# Side chains at a minibinder interface with acetyltransferase YpeA

The target, the bacterial acetyltransferase YpeA: MSKVSTTDGVQASEPAVIDEIRDADVEHVVALWETCGLARPWNDPHRDVDDARRNPTSTVLVAREQDAVVGTVLAGYEGHRGWLYYVAVAPDRQGTGLGRRLVAAAEDWLRGAGAHKVRLMVRTTNTGVLGFYASLGYADAECTVLGRDLSR

The starting design, an 86-residue minibinder: GLSSKEKYEILMKFLEEMTMIQLRQFIKNFLNRNGLPPIERLGDYSDEEIAKIFEELAEKYLDEAFEAFRKRHPEVYEEVAKEVLQ

Predicted structure:
Amino acid sequence: MSKVSTTDGVQASEPAVIDEIRDADVEHVVALWETCGLARPWNDPHRDVDDARRNPTSTVLVAREQDAVVGTVLAGYEGHRGWLYYVAVAPDRQGTGLGRRLVAAAEDWLRGAGAHKVRLMVRTTNTGVLGFYASLGYADAECTVLGRDLSR
Amino acid sequence: GLSSKEKYEILMKFLEEMTMIQLRQFIKNFLNRNGLPPIERLGDYSDEEIAKIFEELAEKYLDEAFEAFRKRHPEVYEEVAKEVLQ
Repeated sequence: MSKVSTTDGVQASEPAVIDEIRDADVEHVVALWETCGLARPWNDPHRDVDDARRNPTSTVLVAREQDAVVGTVLAGYEGHRGWLYYVAVAPDRQGTGLGRRLVAAAEDWLRGAGAHKVRLMVRTTNTGVLGFYASLGYADAECTVLGRDLSR
Repeated sequence: GLSSKEKYEILMKFLEEMTMIQLRQFIKNFLNRNGLPPIERLGDYSDEEIAKIFEELAEKYLDEAFEAFRKRHPEVYEEVAKEVLQ
């Protein structure tokens, strides 16, 4: 695994650059989401990207190494809370600190959008990621998430 | 209060201090909040194009851009204003 360094006196791999999604990233982003098990059969990930880009208080941030997409986060502020979705790190980049950098970038983005709090949801089948978010200061919000389909 | 020259100088210093993510966000939010036509796909604009868009907004909508910067980035504003107004 590569380590990121800002010093030029120590041998380090080139750090991923985190920035706004570009059109050229979109198919790679969707593929990463599928690889990471974040895509659902009844959701359209292209639409999710398009909607996040068009909404004034949401975005998709992408981590790139050269031309390769190695991570993502979708951040949205609906006027009450910030939310993170699609926090993805390529399997061969997990455990390198990239996820922490992505979440930090999204949190900074959400502060700029006006959010004072941020939340995310972890599927009940994905408890392995809870330690990661705890290390970033996230705690159980003590809420049950209930949903209803409004597509008609 | 602050002169137009001082406001503009502060905004140009802000341009120098912000990350490109922050600058794209500022432009997106600014256009929306002021009822101006949106710029789609801001991530596809080069850094130079984004800086030029910011400069044009600062020139055309100086007071609005200044207030948006002050409200959205108060800590950066305090640092930059201190430097410019010394």

The site draws on three stretches of YpeA: a largely charged strand and loop from I18 to D23, a helix end and loop from A52 to S58, and another helix end from D108 to A113. The binder lays helix 2 across them, and the loop that follows reaches target R22, D23 and R53.

All structures and binding effects here come from computation, not from experiment. Each step makes one mutation in the baseline, the best binder so far.

## Helix 1, helix 2 and the loop

The first step, E17K in helix 1, is predicted to be tolerated, with essentially no change in binding. Neither glutamate nor lysine makes a lasting contact with the target, which probably explains why reversing the charge matters so little. The baseline keeps E17.

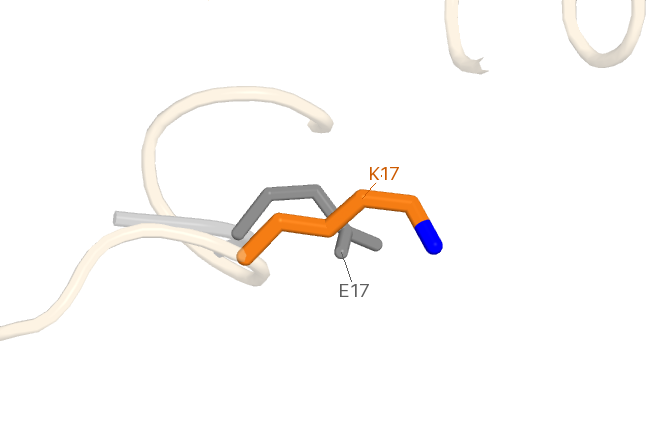
E17K, with no target residue near enough to draw; close-ups show the old side chain in gray, the new one in orange and target residues in blue. The close-ups each come from a single predicted structure, whose polar contacts are dashed; some don't hold up in repeat predictions, and the text doesn't count them.

D44Y, in the loop, is predicted to be severely damaging. The aspartate forms a salt bridge with target R53, rests against target R22 and D23, and hydrogen-bonds to the D23 backbone. The tyrosine variant cannot be placed reliably, but it seems that a small anion suits this spot despite the like charge on target D23.

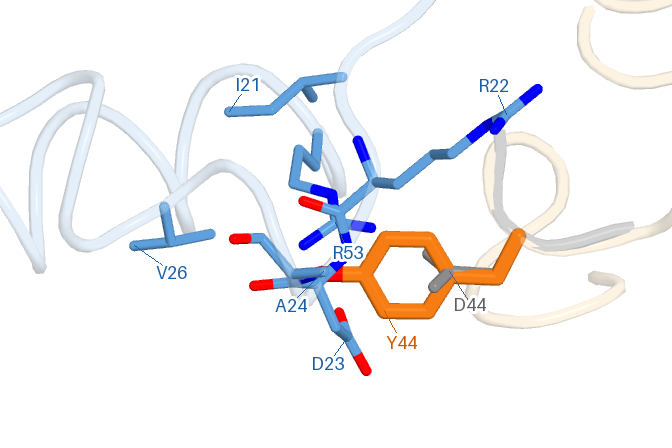
D44Y laid onto the baseline pose, near target R22, D23 and R53.

With Q25Y, in helix 2, the design is predicted to bind far more weakly. The glutamine lies against target W109 and G112 and hydrogen-bonds to the W109 backbone. No dependable pose emerges for the variant; a rigid ring is plausibly too bulky for a space where a slender amide can reach the main chain.

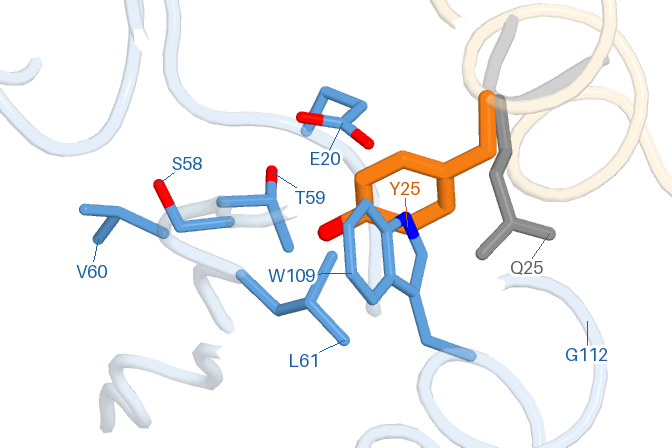
Q25Y superimposed on the baseline pose, with target L61, W109 and G112 among its neighbors.

Back in the loop, D44L is predicted to be very damaging. Leucine is closer to aspartate in shape, but its side chain offers neither a charge for target R53 nor a hydrogen bond, and the binding mode again becomes uncertain. Taken with tyrosine, this points to lost polar chemistry more than to size. D44 stays.

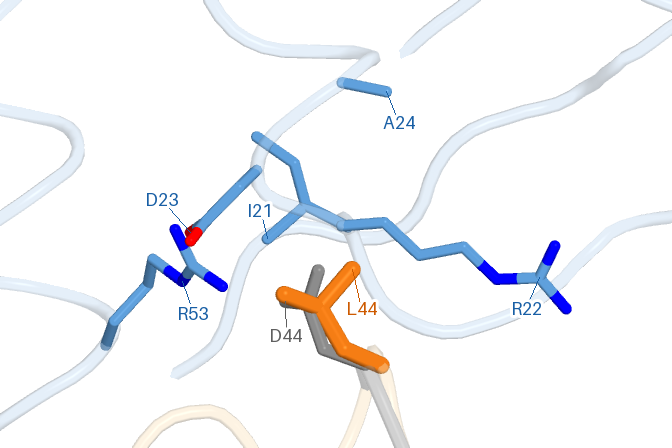
D44L laid onto the baseline pose, beside target R22, D23 and R53.

Q22R, in helix 2, is predicted to weaken binding. Glutamine's hydrogen bond to target D108 gives way to a salt bridge and packing with the same residue. That looks like a fair trade, so the contacts do not explain the loss, although ordering and desolvating a long charged side chain may cost more than it returns.

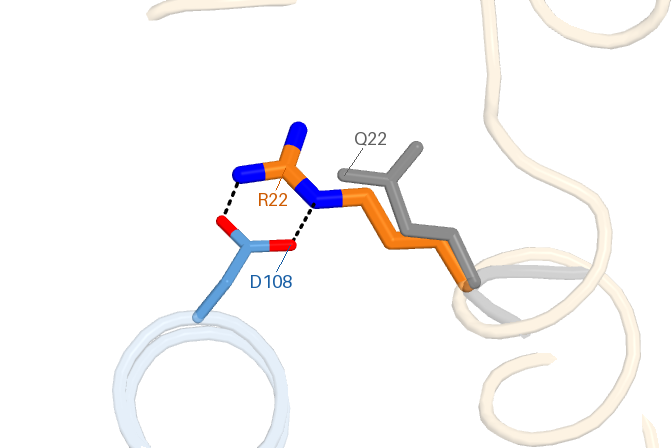
Q22R opposite target D108.

## The loop beside target D23 and R53

The R41L variant is predicted to bind much more weakly. Binder R41 forms a salt bridge with target D23 and lies against target R53 despite their shared charge; with leucine, the complex has no trustworthy arrangement. I read binder R41 and D44 as a complementary charge pair for target D23 and R53, with both halves needed.

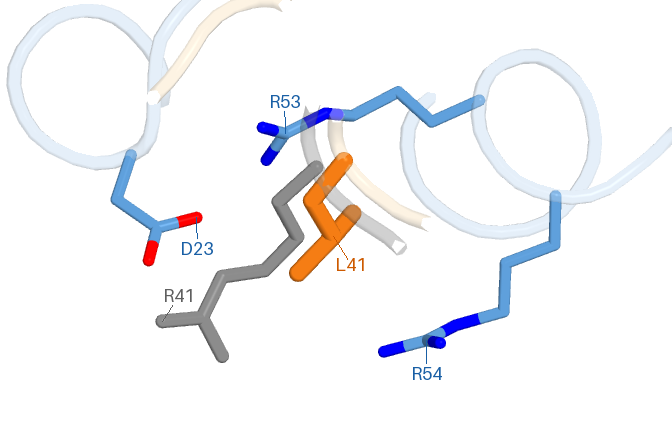
R41L with target D23, R53 and R54.

G43Q is predicted to be damaging. The glycine backbone hydrogen-bonds to target R22, whereas glutamine only grazes target E20, I21, R22 and R53. Binder R24 gains a salt bridge to target E20, but binder I21 loses its packing with target I18, binder D44 its packing with target R22, and binder K28 its bond to the target R53 backbone. Such scattered changes suggest that the binder shifts to accommodate the side chain.

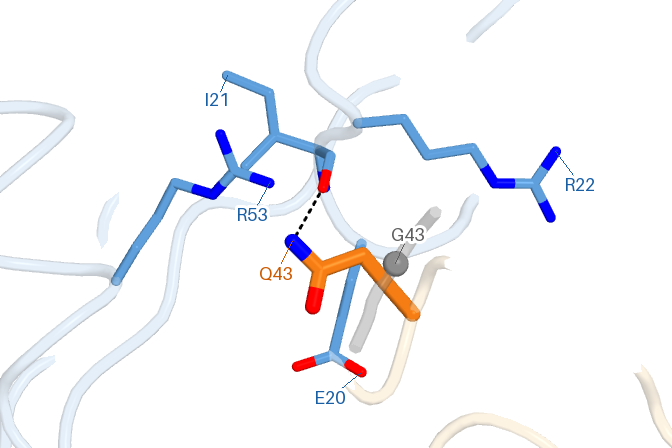
G43Q among target E20, I21, R22 and R53.

Reversing a loop charge with E40K gives weaker predicted binding. The glutamate only brushes target R54, and the lysine only brushes target R53, so no firm contact is lost. The likely cause is longer-range electrostatics, since two arginines make better neighbors for an acid than for another cation.

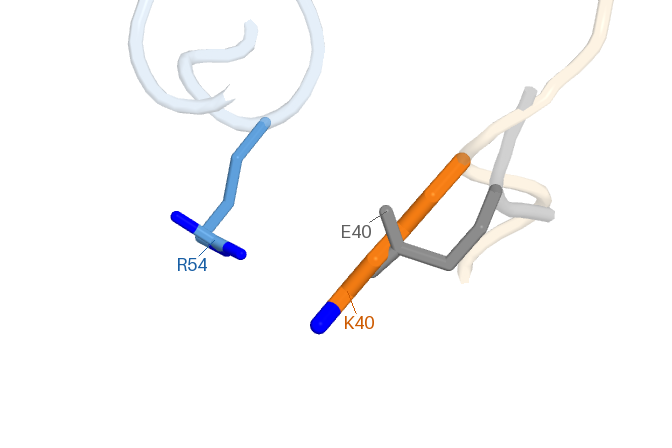
E40K near target R54.

With G43Y, the design is predicted to bind more weakly. Tyrosine packs against target R53 and hydrogen-bonds to it, but the backbone bond to target R22 is gone. Binder R24 trades packing for a salt bridge with target E20, while binder K28 loses its bonds to the backbone of target R53 and N55. Both replacements thus disturb helix 2, suggesting that glycine lets the whole binder sit well. The baseline is still the starting design.

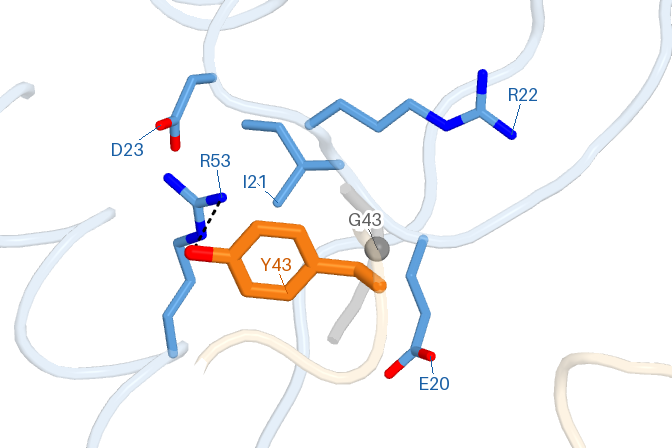
G43Y alongside target E20 to D23 and R53.

## Helix 2 and the target's helix ends

K28L is predicted to be severely damaging. The lysine lies against target P56 and donates hydrogen bonds to the backbone of target R53, N55 and S58. Carbonyls exposed at and just beyond a helix's C-terminus make a natural site for an ammonium group. Leucine cannot satisfy them, and the variant has no reliable docking position.

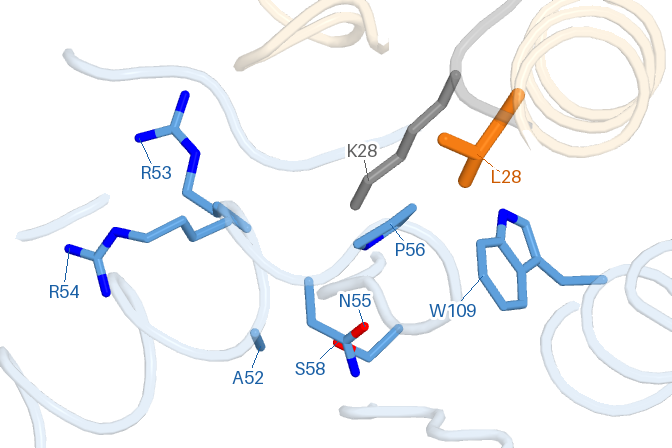
K28L beside target A52 to P56, S58 and W109.

One turn along, N32Y is predicted to be advantageous and enters the baseline. Asparagine touches only target P56, while tyrosine covers both P56 and T57. Aromatic rings pack well against proline, and the broader contact apparently outweighs the loss of binder Q25's hydrogen bond to the target W109 backbone.

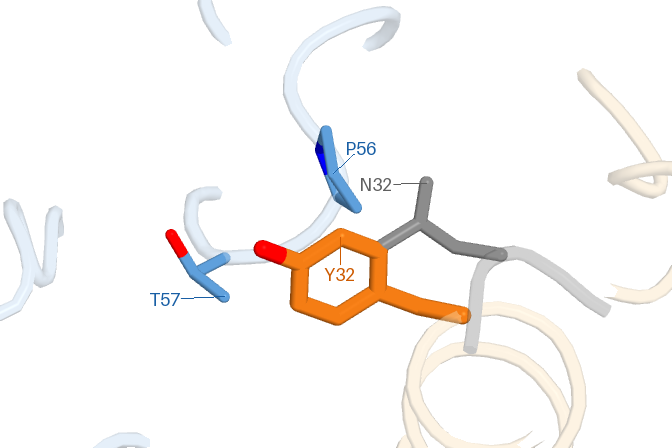
N32Y with target P56 and T57.

On this new baseline, K28I is predicted to weaken binding greatly. Like leucine, isoleucine leaves the pose unresolved and has no side-chain donor for the target carbonyls. Hydrophobic bulk near target P56 seems to be no substitute for the lysine's hydrogen bonds.

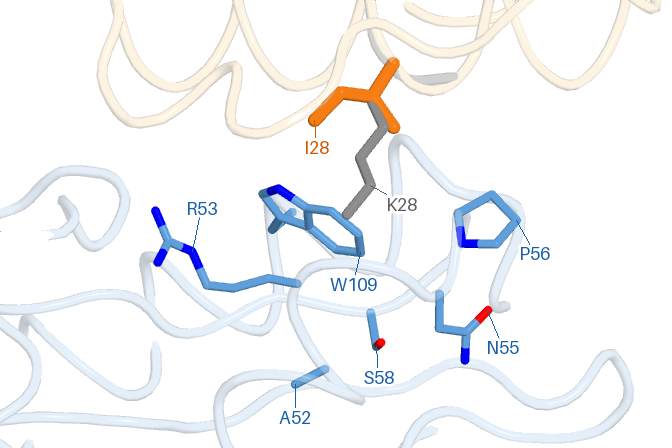
K28I overlaid on the baseline pose, near target R53, N55, P56 and S58.

The N29V variant is predicted to bind more tightly, and the mutation is carried forward with N32Y. Asparagine scarcely reaches target G112 and A113, whereas valine packs against A113, a sensible nonpolar match for its methyl group. Binder Q25 also recovers its hydrogen bond to the target W109 backbone, which may contribute.

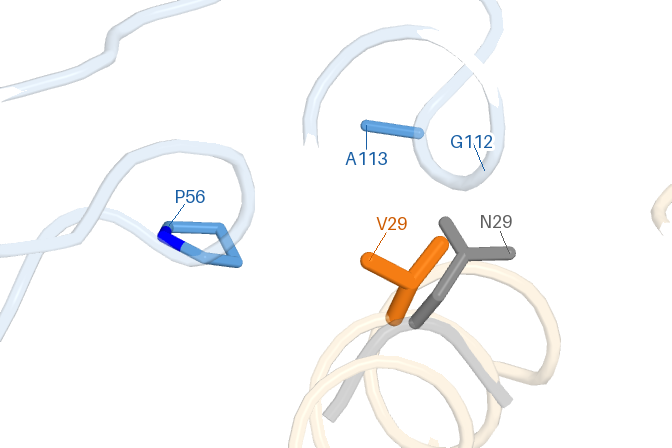
N29V with target P56, G112 and A113.

K28N is predicted to be strongly damaging. Asparagine makes only glancing contact with target P56 and none of the lysine's backbone bonds. Its neighbors loosen too: binder Q25 loses a bond to the target G112 backbone, and binder V29 and Y32 come away from target A113 and T57, respectively. Polarity alone appears insufficient, so the position probably needs lysine's reach and charge.

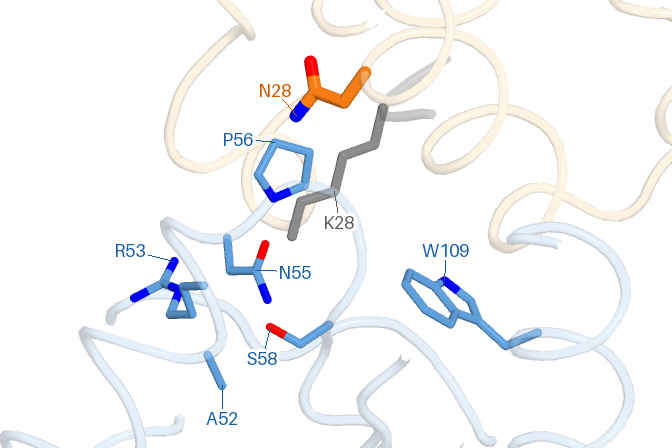
K28N beside target A52, R53, N55, P56 and S58.

With Q22H, predicted binding is weaker. Histidine hydrogen-bonds to target D108 just as glutamine does, so the contacts leave the difference unexplained. Both replacements at this position keep a polar link to the aspartate, yet neither matches the amide, and Q22 stays.

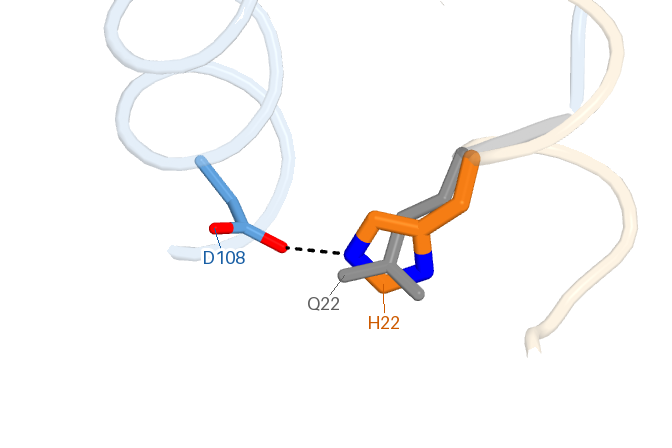
Q22H opposite target D108.

## Helix 1 and the patch at target G112 and A113

F14A, in helix 1, is predicted to be advantageous and joins the baseline. Neither residue has a steady contact with the target, but binder R72, in helix 4, now rests against target G112. Removing the large ring may let the binder's helices settle differently, though that indirect route is only an inference.

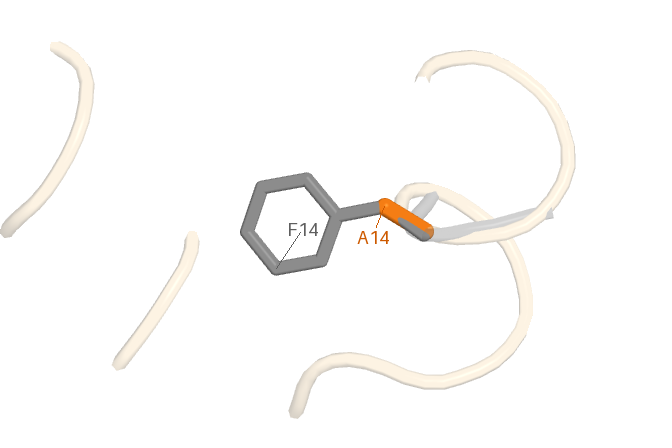
F14A, with no target residue close enough to show.

The V29M variant is predicted to bind more weakly, so valine stays. Methionine packs against target T57 in place of A113, and binder K28 loses a hydrogen bond that it makes to the target A52 backbone in the baseline. The longer side chain seems to overshoot the small alanine patch and disturb the adjacent lysine.

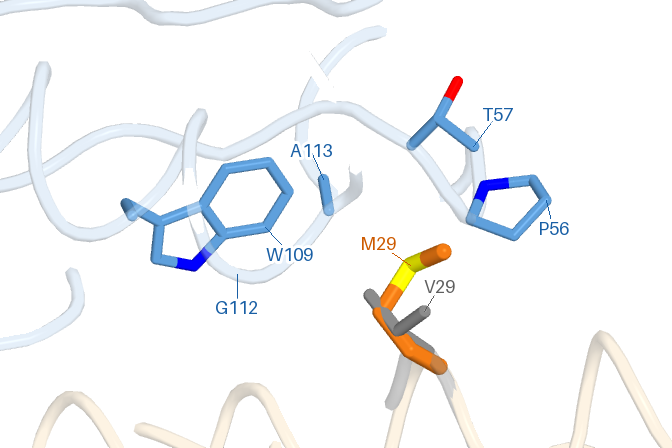
V29M among target P56, T57, W109, G112 and A113.

## The interface as a whole

The best design carries F14A/N29V/N32Y and is predicted to bind far more tightly than the start, with a confidently modelled interface.

Its sequence: GLSSKEKYEILMKALEEMTMIQLRQFIKVFLYRNGLPPIERLGDYSDEEIAKIFEELAEKYLDEAFEAFRKRHPEVYEEVAKEVLQ

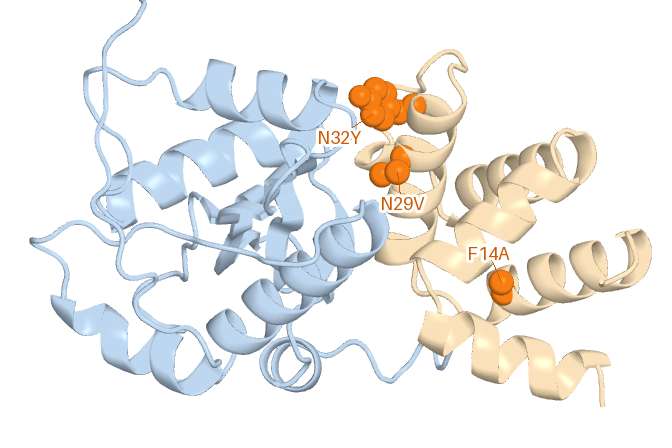
The final complex, with the target in pale blue, the binder in pale orange and the side chains that differ from the start as orange spheres.

The predictions favor a binder anchored by polar side chains. On helix 2, that means a lysine at 28 to reach the backbone of target A52, R53, N55 and S58, and a glutamine at 25 for the backbone of target W109 and G112. In the loop, it means R41 and D44 opposite target D23 and R53. Every replacement tried at these four positions carries a large predicted cost.

Around those anchors, the models prefer a compact hydrophobic residue at 29 against target A113, an aromatic ring at 32 over target P56 and T57, and glutamine at 22 for target D108. They also favor glycine at 43, alanine over phenylalanine at 14, and glutamate at 40, which forms a salt bridge with target R54 in the final model. Binder I21 packs against target I18 and D19, binder R24 pairs with target D19, and binder R33 bonds to the target A113 backbone, although no step tests these three.

The predictions argue against hydrophobic replacements for the polar anchors, a shorter polar residue at 28, a positive charge at 40, and added bulk at 29 or 43. Even a new salt bridge or hydrogen bond can accompany weaker predicted binding, so each added contact needs to be weighed against what it displaces.